Researcher: The target is the viral histone-like protein, and the binder is a 76-residue minibinder. What do we start from?
Target sequence: MSKEDIVKQLKEDCSCQNINITKSDLGKIHDAFIKIIKDELDREGEIRLHGIGTFSTAISREKQCRNPQSGEIMTVPKKTRVKFKVSKTLLTVLNEKEKAVVS
Starting binder: SFYIRLFAAIIRIIMKMKSPKKSAKSMLSVYKNALKNAKSKREKKIFKLQVKAVEALAKGDSRKARRYLEKAEKLA

Folding the sequences together gives this model.
């Protein structure tokens, strides 16, 4: 699903709610939404998205490992990892109770 | 804090539109709902200023809207 597909869906949903914003401007709003998520992860190390879950960062330290084939020592560089903890609200929606109602 | 920043960004985008009045008018209920659901004194104060900014845009007063938005951003 591309940004263009998301923005198209946003336009449809906005129109259903009588919100008058063009697809072009919804694209800018989408970009702002993504930028704020990235900035919060970078600054605070976590962001909670109500109804979805919490993204957080963890840092793997630089370390040395032995190559199992050659026996040589190699450096594994420091790495930022991202973790996701799902919300109960999202799990409830994805589980059988909601699907039984919609059918 | 996330929604405060998102809603401020949306106001800035609306200010630059061809028809700020119409878009601001259509978004006013969204901002009023955010104010209604605010949980802290700080959040209420910020969303109140954002509502005032959107109300000003809905009336075509961009200068007043910018003034309210700047006040809201200083509190955030």
């Amino acid at each position: 699903m591309s940004k263009e597909d998301i923005v198209k869906q946003l336009k449809e949903d906005c129109s259903c709610q009588n919100i008058n914003i063009t697809k072009s401007d919804l694209g800018k709003i989408h970009d702002a939404f993504i930028k704020i998520i990235k900035d919060e992860l970078d600054r605070e190390g976590e962001i909670r998205l109500h109804g979805i879950g919490t993204f957080s960062t963890a840092i793997s330290r630089e370390k040395q490992c032995r190559n199992p084939q050659s026996g040589e020592i190699m450096t594994v560089p420091k790495k930022t990892r991202v973790k996701f903890k799902v919300s109960k609200t999202l799990l409830t929606v994805l589980n059988e109770k909601e699907k039984a109602v919609v059918s | 804090s996330f929604y405060i920043r998102l809603f401020a960004a949306i106001i800035r985008i609306i200010m630059k539109m061809k028809s700020p009045k119409k878009s601001a008018k259509s978004m006013l209920s969204v901002y009023k709902n955010a104010l209604k659901n605010a949980k802290s004194k700080r959040e209420k104060k910020i969303f109140k200023l954002q509502v005032k900014a959107v109300e000003a845009l809905a009336k075509g007063d961009s200068r007043k809207a910018r003034r309210y938005l700047e006040k809201a951003e200083k509190l955030a």

Modeller: No assay stands behind any of this; the structures and every effect on binding are a model's predictions. In the starting pose, the binder's helix 1 lies along a greasy target surface. Its Phe2 and Leu6 meet target Phe33 and Ile36, and Phe2 also reaches Ile37, Ile47 and Leu49. Binder Ile10 and Ile13 sit on target Ile29. Arg5 pairs with target Asp39 and Glu40. Past a loop holding Met17, the binder's helix 2 meets the target loop Asn18 to Ile21 through Lys22, Ser23, Ser26 and Met27.

Researcher: Round one is L6K in helix 1. What does Leu6 do, and does lysine manage there?

Modeller: Leu6 packs against target Phe33 and Ile36. With lysine the modelled interface deteriorates. The model gives no reliable placement for Lys6, but a charged side chain probably suits that oily patch poorly.

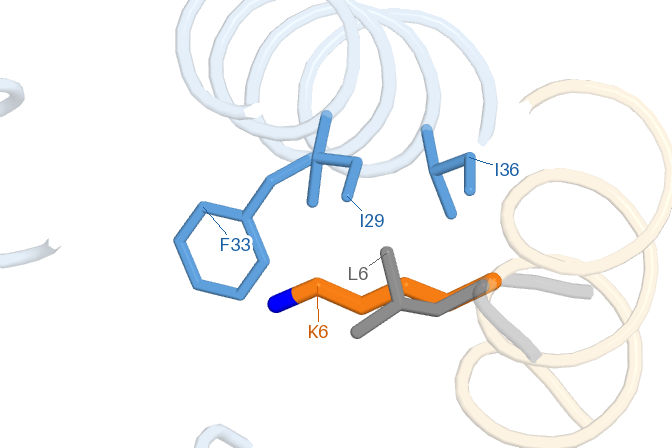
Binder change L6K, with the old side chain in gray, the new one in orange and target Ile29, Phe33 and Ile36 in blue; the variant is laid onto the earlier design's pose. In every panel, a dashed line is a polar contact in that particular model; the discussion ignores those that don't recur across predictions.

Researcher: The next change is S26F, in helix 2. What does the serine hold?

Modeller: Ser26 rests on target Ile19 and Asn20 and hydrogen-bonds to the backbone of Asn20. Put phenylalanine there and the modelled interface deteriorates. The new contacts can't be read with confidence; the likely cost is the serine's hydrogen bond, which phenylalanine's side chain cannot make.

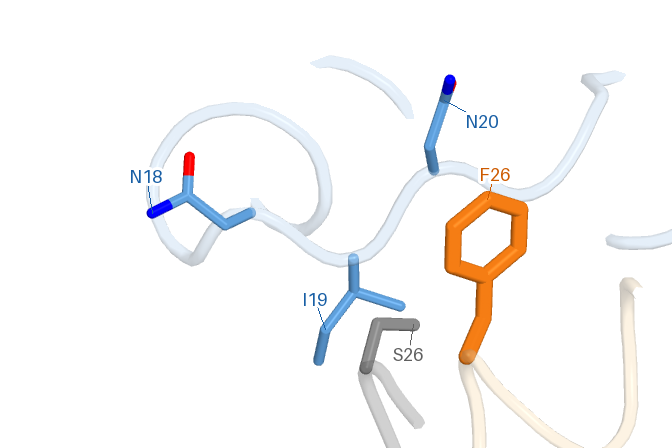
Binder change S26F beside target Asn18, Ile19 and Asn20.

Researcher: Now three changes together: S1N, R5Q and I10N. What are those residues doing?

Modeller: Ser1 only grazes target Glu40. Arg5 packs on Ile36 and forms salt bridges with Asp39 and Glu40, though Arg43 is close by with the same charge. Ile10 covers Ile29. As a set, the changes make the modelled interface deteriorate. None of the new residues is placed reliably, so the blame can't be divided, but losing a charge beside two acids and a greasy side chain beside Ile29 could both plausibly hurt.

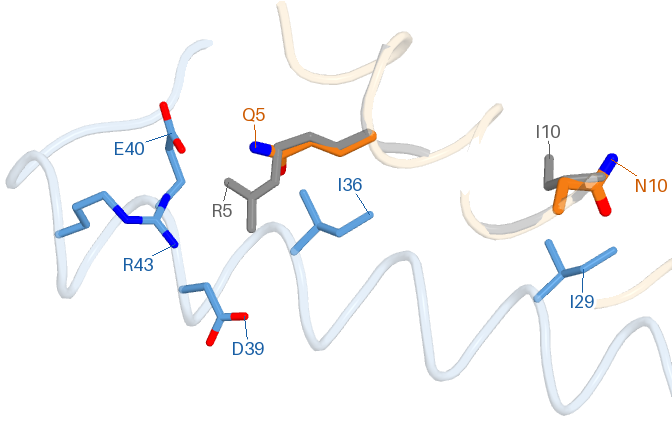
Binder changes R5Q and I10N near target Ile29, Ile36, Asp39, Glu40 and Arg43, with the variant laid onto the earlier design's pose.

Researcher: Back to position 26, with S26Y. Tyrosine brings a hydroxyl of its own. Does that matter?

Modeller: It replaces the same serine, with its contacts to target Ile19 and Asn20. Again the modelled interface deteriorates, and the pose of Tyr26 is uncertain. Since both aromatics fare worse than serine, bulk may be a problem here, hydroxyl or not.

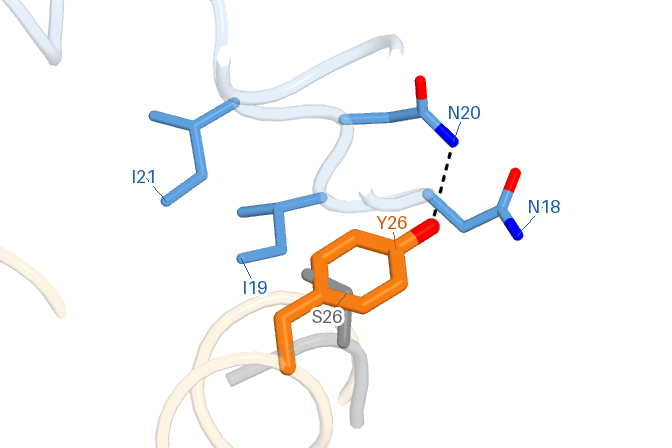
Binder change S26Y beside target Asn18, Ile19, Asn20 and Ile21.

Researcher: Round five pairs F7Y in helix 1 with M17Q in the loop. What do the old residues touch?

Modeller: Phe7 has no steady contact with the target. Met17 packs on Ile21 and Asp25. With both changes in place the modelled interface improves, and this becomes the best design so far. Gln17 now hydrogen-bonds to Asp25, and binder Ile13 gains contact with Asp25 too. A polar side chain plausibly suits that acid better than methionine does, but F7Y came along, so the gain can't be pinned on one change.

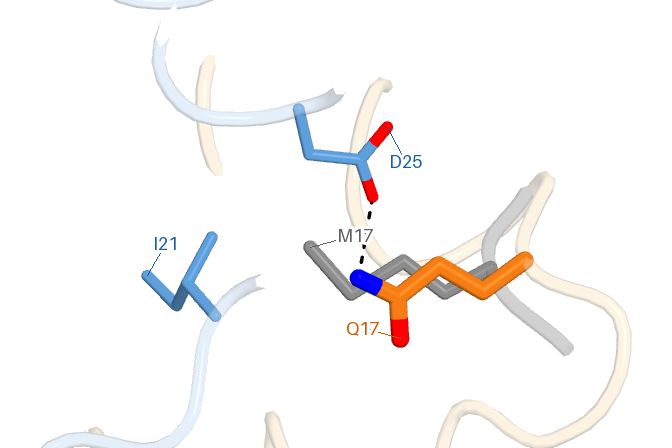
Binder change M17Q near target Ile21 and Asp25.

Researcher: If Asp25 is the partner, what about a full positive charge, Q17R?

Modeller: Gln17 offers a hydrogen bond and some packing on Asp25. With arginine the modelled interface holds level, so the glutamine version stays the best design so far. Arg17 does form a salt bridge with Asp25; apparently one polar link simply replaces another.

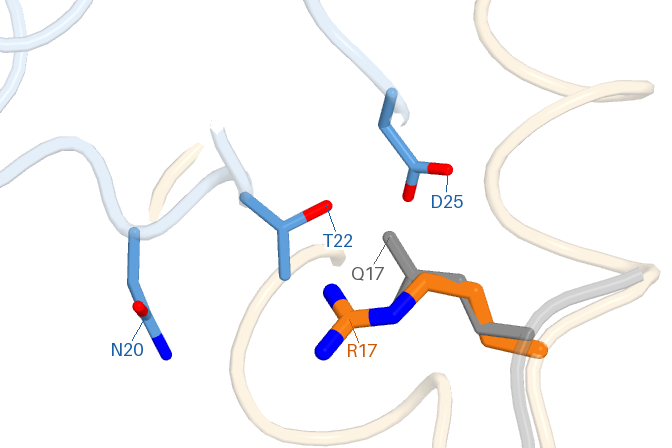
Binder change Q17R near target Asn20, Thr22 and Asp25.

Researcher: Next come F2L and R5Q together, both in helix 1.

Modeller: Phe2 packs on target Phe33, Ile36 and Ile47. Arg5 still pairs with Asp39 and Glu40 and rests on Ile36, with Lys35 and Arg43 nearby. The modelled interface deteriorates sharply. Neither new residue has a trustworthy pose, and the two effects can't be separated. Leucine is greasy but smaller and not aromatic, while glutamine gives up the charge facing the acids.

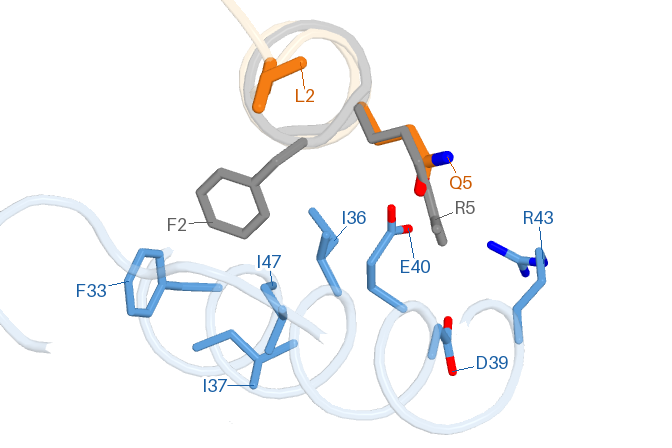
Binder changes F2L and R5Q near target Phe33, Ile36, Ile37, Asp39, Glu40, Arg43 and Ile47, with the variant laid onto the earlier design's pose.

Researcher: Then a single trim, I13A. How much is Ile13 covering?

Modeller: It packs on target Asp25, Lys28 and Ile29. Cut back to alanine, the modelled interface deteriorates badly. Ala13 keeps only Ile29, and the neighbourhood shifts: Gln17 swaps Asp25 for the backbone of Asn20, Leu6 loses Ile36, and Lys22 loses Asn20. The smaller side chain probably leaves too little to pack there.

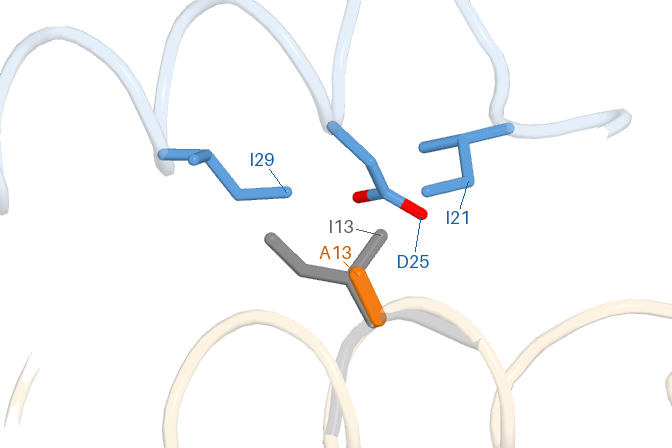
Binder change I13A near target Ile21, Asp25 and Ile29, with the old binder laid onto the new pose.

Researcher: Round nine is R5V with K22H. One sits in helix 1, the other in helix 2.

Modeller: Arg5 has its salt bridges to Asp39 and Glu40, and Lys22 packs on target Asn20. Together the changes make the modelled interface deteriorate by a wide margin. No dependable contacts emerge for Val5 or His22. Valine cannot pair with the acids, which may be part of it, but the share owed to K22H is unknown.

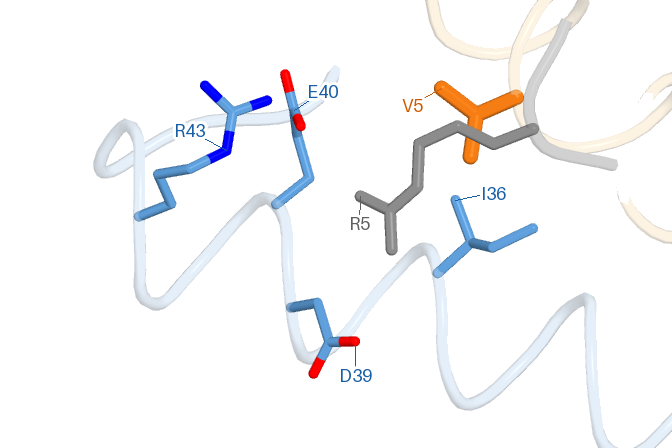
Binder change R5V near target Ile36, Asp39, Glu40 and Arg43.

Researcher: And K22Y with S23N, side by side at the start of helix 2?

Modeller: Lys22 packs on target Asn20, and Ser23 hydrogen-bonds to that residue's backbone. With the pair changed, the modelled interface deteriorates heavily. The model is unsure where Tyr22 and Asn23 go. Both are larger or bulkier than a tight spot might allow, but the contacts don't settle which one matters.

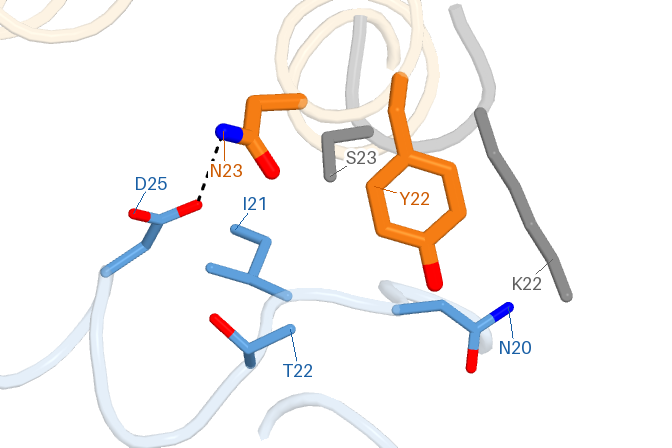
Binder changes K22Y and S23N near target Asn20, Ile21, Thr22 and Asp25.

Researcher: Next, I13T, S26F and V30I at once.

Modeller: Ile13 covers Asp25, Lys28 and Ile29; Ser26 holds Asn20; Val30, further along helix 2, merely brushes Ile19. The modelled interface deteriorates greatly, with no reliable pose for the new side chains. S26F also did worse alone, so it probably contributes. The effects of I13T and V30I can't be told apart.

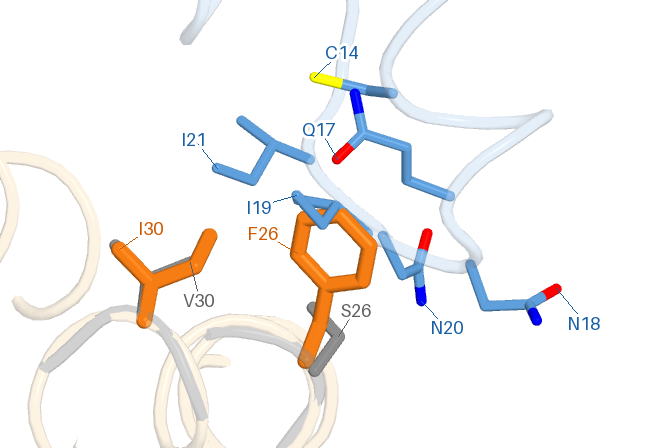
Binder changes S26F and V30I near target Cys14, Gln17, Asn18, Ile19, Asn20 and Ile21, with the variant laid onto the earlier design's pose.

Researcher: Another triple: R5K, I13W and V30G. Lysine at least keeps the charge.

Modeller: The old residues are the same Arg5 beside the acids, Ile13 over Ile29 and its neighbours, and Val30 near Ile19. Here too the modelled interface deteriorates by a large margin, and the new contacts are unclear. Tryptophan may be too big for isoleucine's place, and glycine tends to loosen a helix, but nothing isolates either, or R5K.

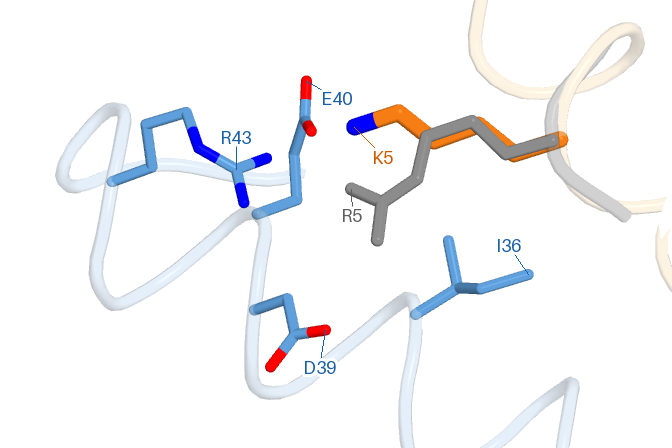
Binder change R5K near target Ile36, Asp39, Glu40 and Arg43, with the variant laid onto the earlier design's pose.

Researcher: Now a single change in helix 2, M27F.

Modeller: Met27 packs on target Ile19 and Ile21. With phenylalanine the modelled interface improves, and this is now the best design so far. Phe27 touches the same two isoleucines, so the contact list doesn't explain the gain; a broad aromatic face may simply cover them better.

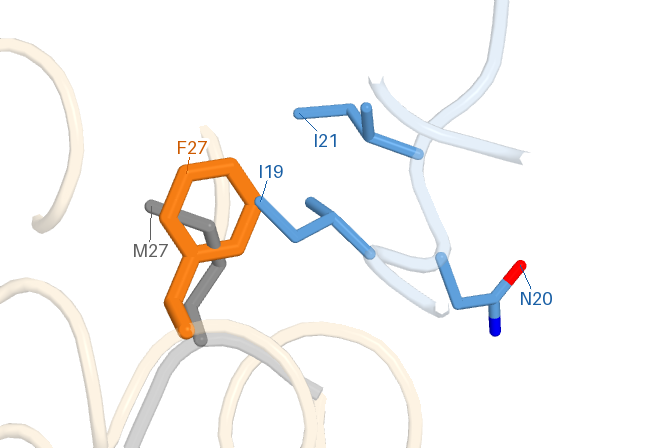
Binder change M27F near target Ile19, Asn20 and Ile21.

Researcher: Then S1H, F2L and S26Y on top of that.

Modeller: Ser1 grazes Glu40, Phe2 packs on Phe33, Ile36, Ile37 and Ile47, and Ser26 holds Asn20. The modelled interface deteriorates severely, and none of the three newcomers is placed confidently. S26Y was unfavourable by itself earlier; how much S1H or F2L adds is open.

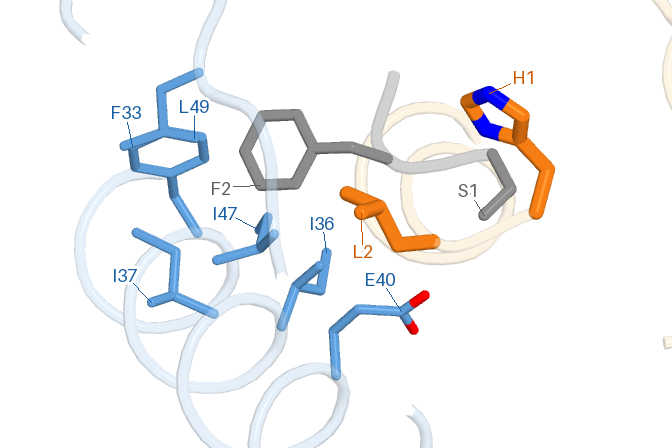
Binder changes S1H and F2L near target Phe33, Ile36, Ile37, Glu40, Ile47 and Leu49.

Researcher: Round fifteen combines L6F, K22P and F47Y. What is at stake?

Modeller: Leu6 packs on target Phe33 and Ile36, Lys22 on Asn20, and Phe47, in helix 3, has no steady target contact. The modelled interface improves, and the triple becomes the best design so far. Phe6 keeps both old partners and adds Ile29, while Pro22 only skims Asn20 and Tyr47 stays clear of the target. The larger aromatic is a plausible source of the gain, but the other two changes can't be ruled out.

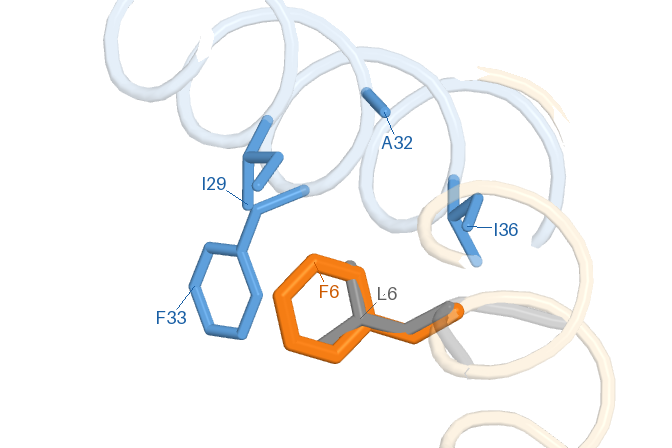
Binder change L6F near target Ile29, Ala32, Phe33 and Ile36.

Researcher: And Q17E, P22K and F27L together?

Modeller: Gln17 hydrogen-bonds to Asp25, Pro22 hardly meets Asn20, and Phe27 packs on Ile19 and Ile21. The modelled interface deteriorates drastically, with no clear pose for the replacements. Glutamate would put a negative charge near Asp25, a likely handicap, though its share can't be separated from the others.

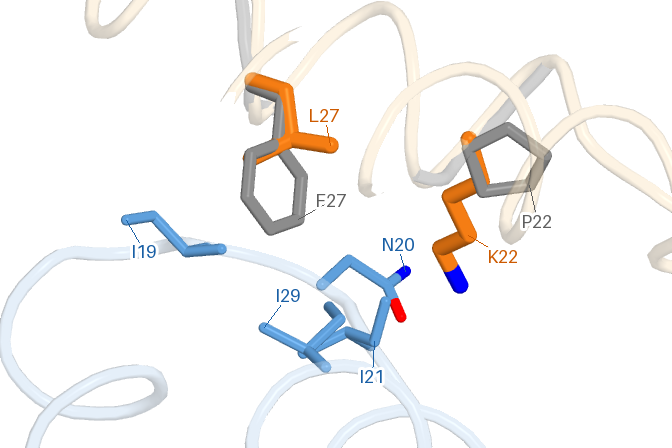
Binder changes P22K and F27L near target Ile19, Asn20, Ile21 and Ile29, with the variant laid onto the earlier design's pose.

Researcher: So which design stands at the end?

Modeller: The one from round fifteen, carrying L6F, F7Y, M17Q, K22P, M27F and F47Y. Its modelled interface is far better than the starting one, and its pose is predicted with confidence.
Final binder: SFYIRFYAAIIRIIMKQKSPKPSAKSFLSVYKNALKNAKSKREKKIYKLQVKAVEALAKGDSRKARRYLEKAEKLA

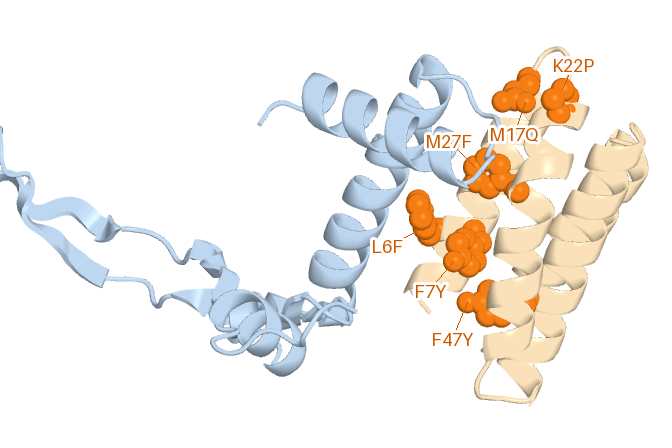
The whole final complex, with the target in pale blue, the binder in pale orange and the side chains that differ from the start as orange spheres.

Researcher: What does this target want from a binder, then?

Modeller: The predictions favor a greasy helix 1 against target Ile29, Phe33 and Ile36. Position 6 should be hydrophobic: lysine does worse alone, and phenylalanine sits in an improved combination. Keep isoleucine at 13, since alanine alone costs a lot and threonine and tryptophan appear only in poor combinations. Phe2 and Ile10 look worth keeping, and so does Arg5 beside the acids, but their replacements were never tried alone.

Near Asp25, position 17 favors a polar side chain that is neutral or positive; glutamate is best avoided, with less certainty. At the Asn18 to Ile21 loop, keep Ser26 small and able to hydrogen-bond, because phenylalanine and tyrosine each do worse alone. Ser23 probably deserves the same care, though its one replacement came with another change. Position 27 favors phenylalanine over methionine. Position 22 stays unresolved: proline is in the best design, but no change there was tested by itself.